The nanobody covered a surface of a DPANN-group glyoxalase formed by several strands, a short helix and a neighboring loop, where exposed hydrophobic side chains lie among polar and charged ones.

Target sequence: MEKEMNSVVHFEIPFDDKKRASAFYEKVFGWQLQDIEEMDYVIARTGETDPKTFMLKKIGIINGGMYKRDEKSSPTPVLVIDVPDINSKLKEIQENGGEITKEKSTIGDMGYYAQAKDTEGNIIGIWETIKK

Starting nanobody: EVQLVESGGGLVQAGGSLGLSCSASGLPVKYADMGWYRQAPGKQREFVARIDWKDDILYADTVKGRFTISRDNAKNTVYLQMNSLKPEDTAVYYCSSVFLMNILYWGQGTLVTVSS

Co-folded model of the target and the binder:
Amino acid sequence: MEKEMNSVVHFEIPFDDKKRASAFYEKVFGWQLQDIEEMDYVIARTGETDPKTFMLKKIGIINGGMYKRDEKSSPTPVLVIDVPDINSKLKEIQENGGEITKEKSTIGDMGYYAQAKDTEGNIIGIWETIKK
Amino acid sequence: EVQLVESGGGLVQAGGSLGLSCSASGLPVKYADMGWYRQAPGKQREFVARIDWKDDILYADTVKGRFTISRDNAKNTVYLQMNSLKPEDTAVYYCSSVFLMNILYWGQGTLVTVSS
Repeated sequence: MEKEMNSVVHFEIPFDDKKRASAFYEKVFGWQLQDIEEMDYVIARTGETDPKTFMLKKIGIINGGMYKRDEKSSPTPVLVIDVPDINSKLKEIQENGGEITKEKSTIGDMGYYAQAKDTEGNIIGIWETIKK
Repeated sequence: EVQLVESGGGLVQAGGSLGLSCSASGLPVKYADMGWYRQAPGKQREFVARIDWKDDILYADTVKGRFTISRDNAKNTVYLQMNSLKPEDTAVYYCSSVFLMNILYWGQGTLVTVSS
């Protein structure tokens, strides 16, 4: 059996100034930026949503987020990879030369998130959706 | 856990009205794309109405002018007011939402029966 592929489903972009960063992506690329004040987070919408499915209209488009830069988070943009079991995947990452840089945390009622370094020193995000 | 719970379904005569509610927990209706879908026996689920995070509203052609979607952010609730109901509107009505990570959530549904 082929090993299951874990897809990139989201991205995270750090900012120092929320308004400046939001204005840049809106003006230059036409993104729609949605400020979630209670989370100190910005949802970056990069494509149109199909009203019939609530999903992005075009295959291959992903939305992302923007967050305030801090010492514990990646200082550079991060690809976020969806996995079925974050604990198992974090162990697999460590066994294959990776390093956990941000421990697993729960994001509201929606999922679990962690960050790790790959073998090249890049920081990646790992996400597991809470299903029921 | 994110939960969407529909209520307000029931039996109504053709020409009548019903108001449906969708109470959300675990996600903020204020920031989400919220929608209503329906599924009649033997048919595929079809789109009814949507209110997105910017309060832009879209209706299916079959309900436009008769149904109104709205939300109350303080109660974390979305509504579907259905007027001038027809037997063809008989279906299980589902609330649906997308907020973060492109995750699509569904309610359990509420049955609306329109008698002729």

All structures, and all gains, losses and unchanged outcomes, were computed rather than measured. Numbering runs sequentially along each chain rather than by an antibody scheme. Every substitution was made in the nanobody, and each mutant was compared with the parent, the best design up to that point.

In the Y31N+S97K mutant, predicted recognition of the target was poorer. In CDR1, N31 kept the hydrogen bonds to target Q34 and E38 but lost the tyrosine's packing against E38. In CDR3, K97 only grazed target D109. Either substitution could have been responsible.

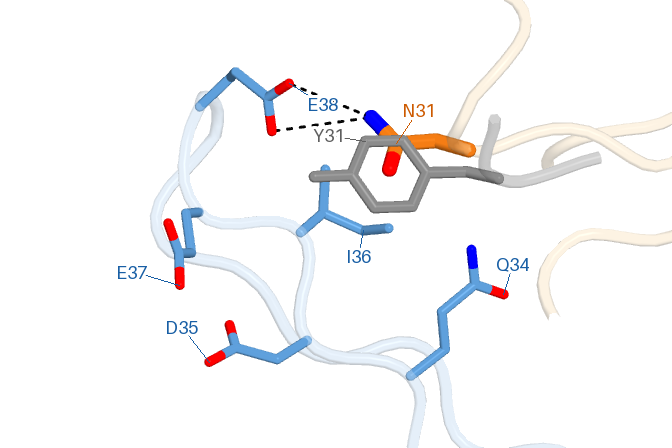
Y31N beside target Q34, I36 and E38, with the old side chain in gray, the new one in orange and target residues in blue. Here and below, any dashes link polar atoms that lie close in one sampled model; some don't hold up in repeat predictions, and the text doesn't count them.

M101A was predicted to be unfavorable for binding. This CDR3 methionine lay against target H10 and W127, whereas alanine reached only W127. A methyl group was probably too small to cover both rings.

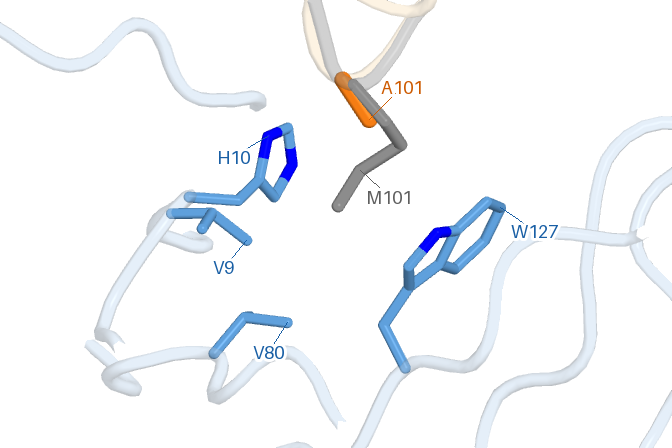
M101A with target H10 and W127.

According to the structural model, L58I+M101S greatly decreased binding. I58 in CDR2 still rested on target P51, but S101 left both H10 and W127, and nanobody F99 and I103 also lost packing. The small, polar serine was the likelier cause, although it was not tested alone.

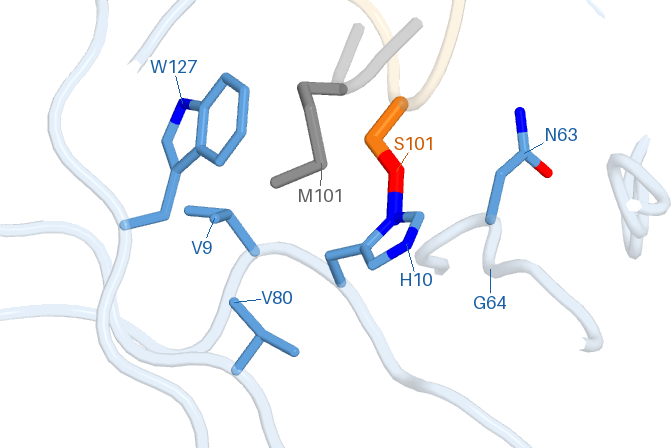
M101S with target H10, N63 and W127.

Introduced into the parent, S97D+Y105T severely impaired predicted binding. Both CDR3 residues had barely met the target. D97 made no stable contact and T105 packed against target K132, so the contacts did not explain the loss.

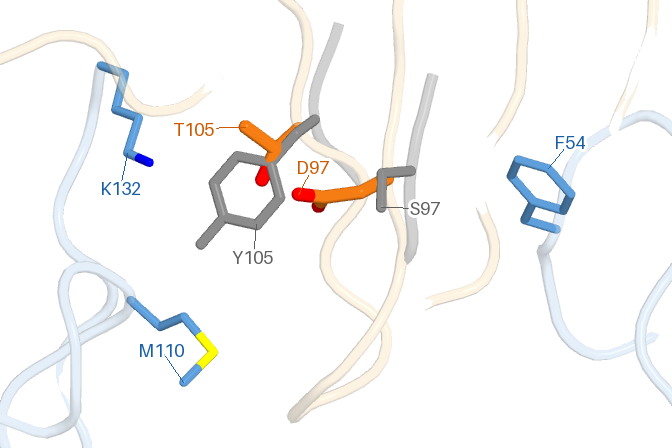
S97D+Y105T with target F54, M110 and K132.

In silico, L104R left affinity about the same. This CDR3 position traded packing on target F54 for a hydrogen bond to the T53 backbone, and the two may have offset each other. The parent was retained.

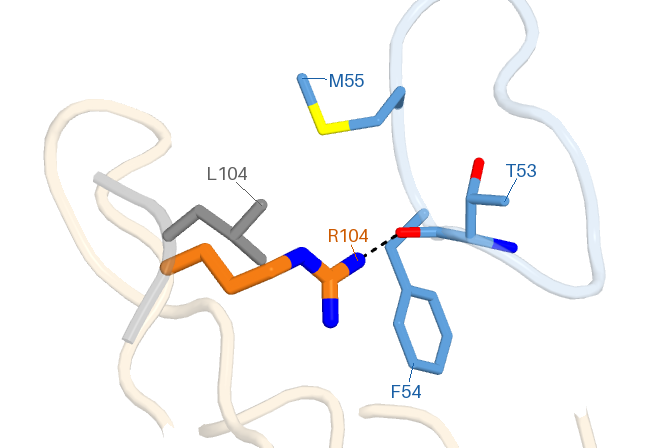
L104R with target T53, F54 and M55.

For N102E, the prediction was improved binding. The CDR3 asparagine had only brushed target F54, M55 and L56, whereas the longer glutamate packed against N63 and hydrogen-bonded to it. Reaching this amide plausibly outweighed the loss of the salt bridge between nanobody D33 and target R45. N102E was carried forward.

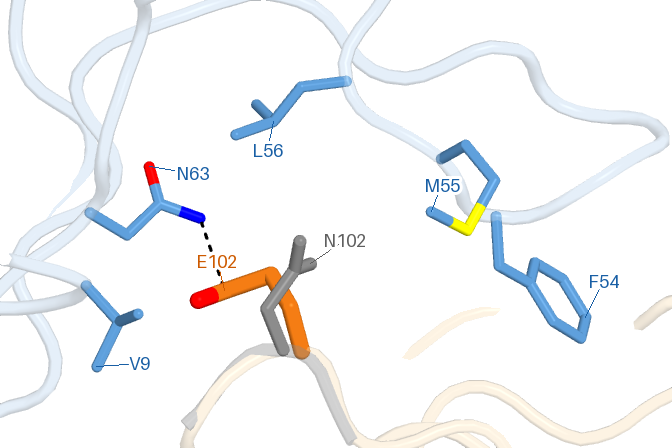
N102E with target F54, M55, L56 and N63.

In the Y31V mutant, modelled recognition was poorer. Valine kept the backbone hydrogen bond to target Q34 and the packing on I36, but neither touched nor hydrogen-bonded to E38. This suggested that a short, nonpolar side chain was a poor match for the acidic helix.

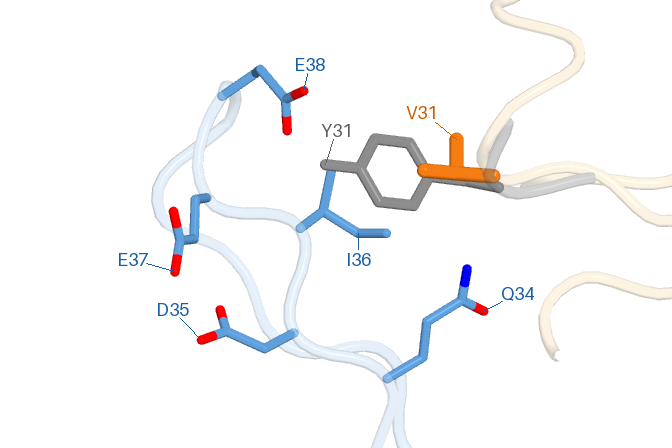
Y31V with target Q34, I36 and E38.

M101Q was predicted to be strongly unfavorable. Glutamine still packed on target H10 and W127 and even added a hydrogen bond to H10. The cost of shielding a polar amide from water may have exceeded that gain, implying that the site needed nonpolar character as well as length.

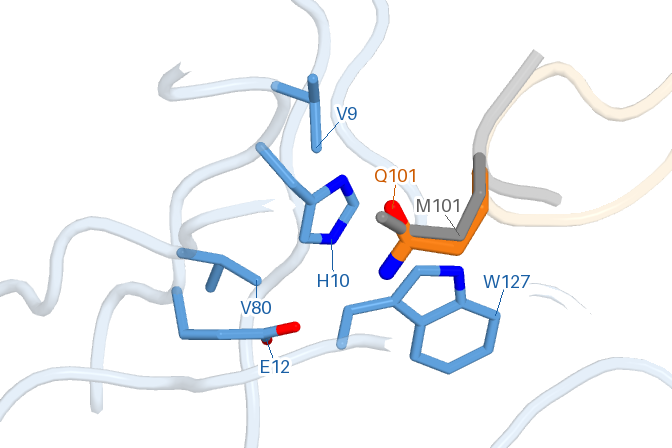
M101Q with target H10 and W127.

According to the model, R50T increased binding. In CDR2, threonine kept the hydrogen bond to the target P51 backbone and the contact with F54, while its other packing moved from P51 to K52. The salt bridge from nanobody D33 to target R45 also returned. A compact, uncharged residue may have suited this lysine-bearing loop better than arginine. R50T joined the parent.

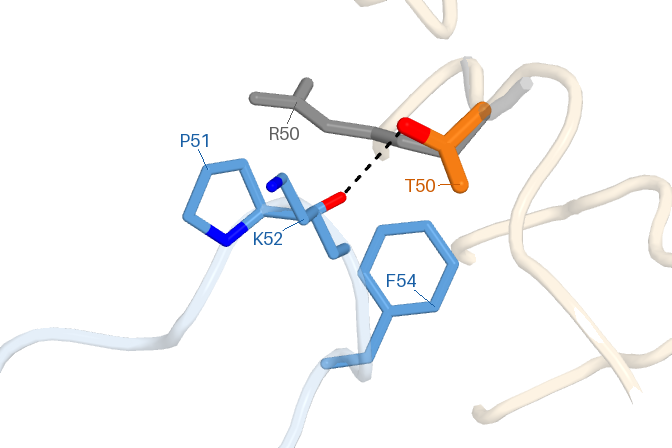
R50T with target P51, K52 and F54.

Placed in this parent, G35D+L58F sharply impaired predicted binding. D35 in CDR1 set a carboxylate against the ring of target F54, and F58 kept contact with P51 but lost K52. Nanobody Y37 and T50 both lost their hydrogen bonds to the loop's backbone. The added charge or bulk may have displaced the loop.

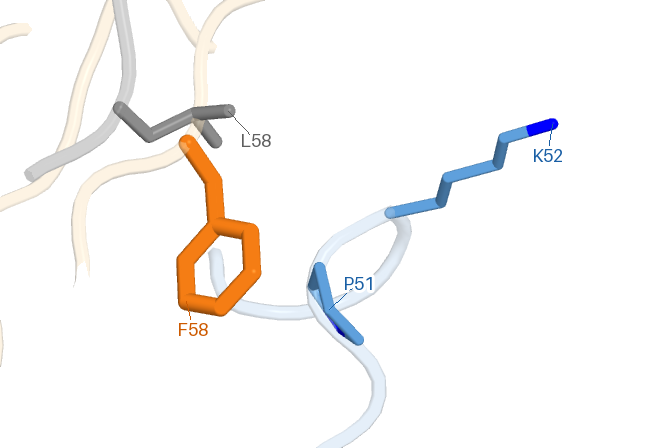
L58F with target P51 and K52.

In silico, W53Q+F99L lowered affinity substantially. W53 in CDR2 had spanned target Q32, Q34 and R45, whereas glutamine met only Q34. In CDR3, L99 kept target I43 and M110 but no longer reached I36. Both aromatic rings had offered broad packing surfaces, and their contributions could not be separated.

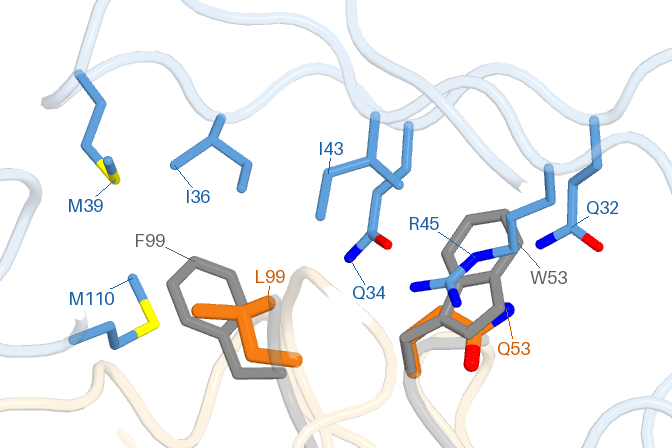
W53Q+F99L with target Q32, Q34, I36, I43, R45 and M110.

With M101K+E102N, predicted binding worsened. K101 packed on target H10 and W127, hydrogen-bonded to H10 and formed a salt bridge with E12, while N102 gave up the hydrogen bond to target N63. Because the reversion removed an earlier gain, the effect of lysine itself was uncertain.

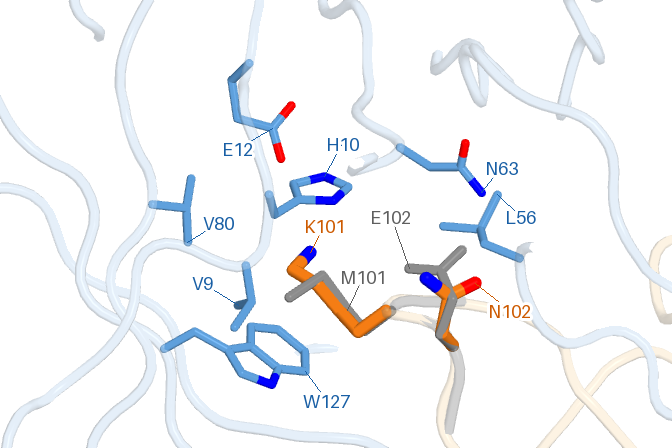
M101K+E102N with target H10, E12, N63 and W127.

In the K30H+M101H mutant, computed recognition was much poorer. In CDR1, H30 lost the salt bridge that lysine had made with target E38. H101 still contacted target H10 and W127, but with a rigid, polar ring in place of a flexible, nonpolar chain. Either change may have contributed.

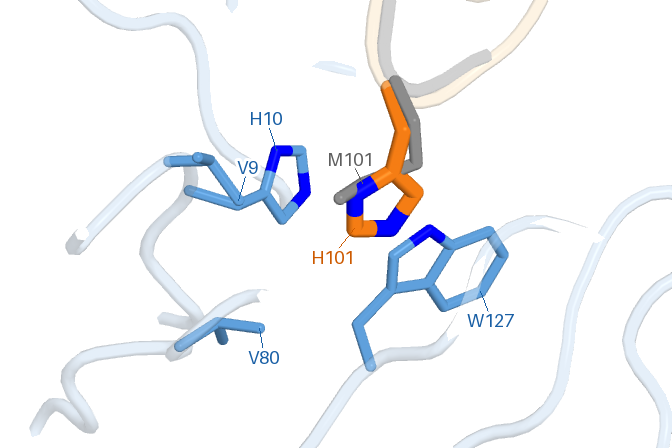
M101H with target H10 and W127.

M34I+I51V was predicted to be neutral for binding. These CDR1 and CDR2 positions had only marginal contact with target F54 before and after, consistent with a tolerance for conservative changes. Neither was kept.

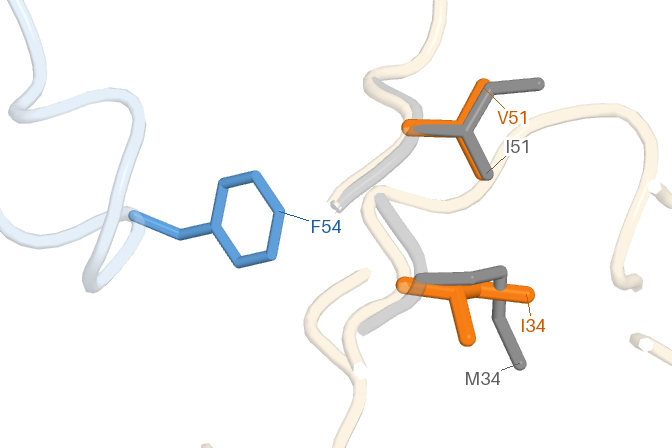
M34I+I51V with target F54.

According to the model, Y31H+L104F increased binding. H31 preserved the hydrogen bonds to target Q34 and E38 and the packing on I36, although it lost the packing on E38 and a bond to the E37 backbone. L104 had no stable contact in this parent, whereas F104 packed on target F54 and M55. That added nonpolar contact was a plausible source of the gain, but neither substitution was tested alone. Both were carried forward.

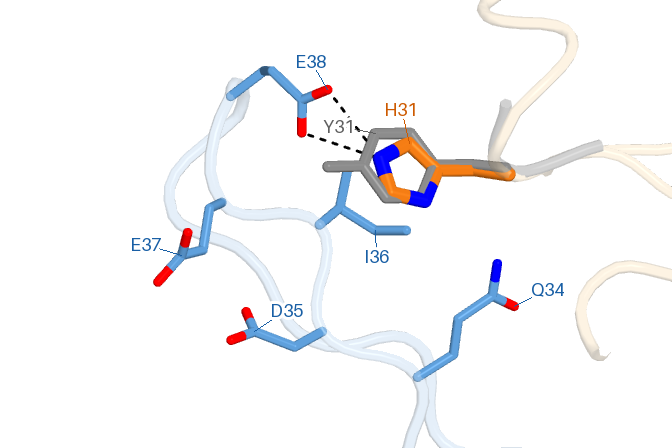
Y31H with target Q34, I36, E37 and E38.

Introduced into the new parent, L58V did not appreciably alter predicted binding. Valine rested on target P51 as leucine had, suggesting that a smaller aliphatic residue sufficed. Leucine was retained.

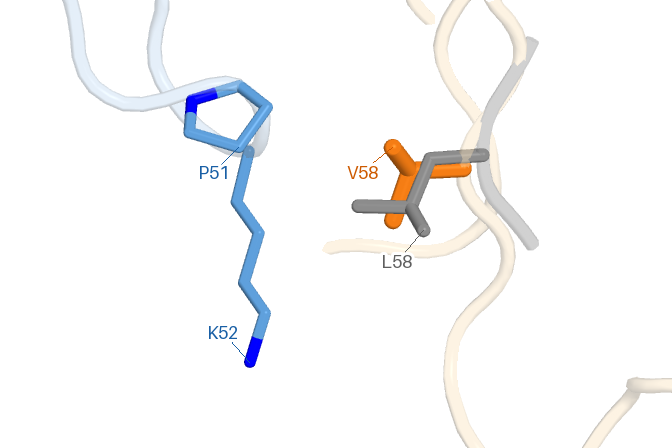
L58V with target P51 and K52.

In silico, L100F left affinity essentially unchanged. In CDR3, phenylalanine kept the contacts with target I43 and M110 and added Y41 and W127. The site accommodated the ring, but the wider contact brought no evident benefit, and the substitution was not adopted.

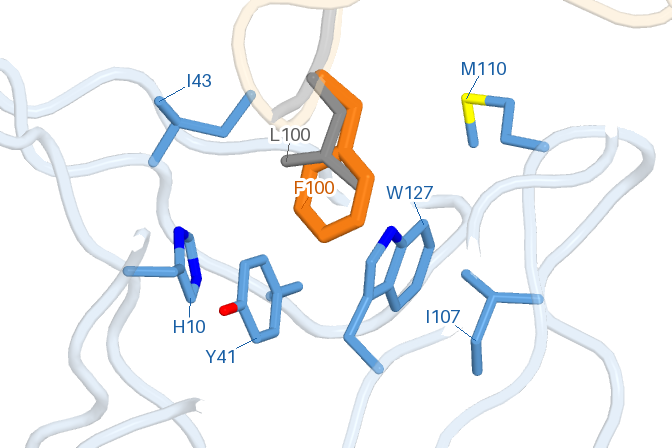
L100F with target Y41, I43, M110 and W127.

The best design carried Y31H+R50T+N102E+L104F. It was predicted to bind much better than the starting nanobody, and its interface was modelled with confidence.

Final nanobody: EVQLVESGGGLVQAGGSLGLSCSASGLPVKHADMGWYRQAPGKQREFVATIDWKDDILYADTVKGRFTISRDNAKNTVYLQMNSLKPEDTAVYYCSSVFLMEIFYWGQGTLVTVSS

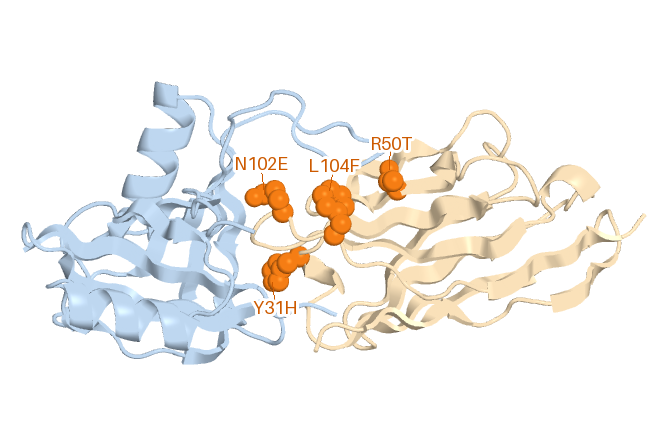
The final complex, with the target in pale blue, the nanobody in pale orange and side chains that differ from the start as orange spheres.

Overall, the predictions favored a largely hydrophobic CDR3 on this target. Nanobody F99 covered target I36, M39, I43 and M110, with leucine or phenylalanine beside it at position 100. Position 101 did best with long, nonpolar methionine against target H10 and W127, and every mutant with a smaller or more polar residue there fared worse, even when it added hydrogen bonds. Glutamate was favored at 102, where it reached target N63, and the best design placed phenylalanine at 104 against target F54 and M55.

Outside CDR3, the predictions favored threonine at nanobody position 50 and a modest aliphatic residue at 58 along the target's P51–F54 loop. The best designs also had a hydrogen-bonding ring at 31 facing target E38, lysine at 30, and tryptophan at 53 across target Q32, Q34 and R45. The paired changes to avoid included adding charge and bulk beside the loop at 35 and 58, removing the aromatic rings at 53 and 99, and placing aspartate at 97 with threonine at 105.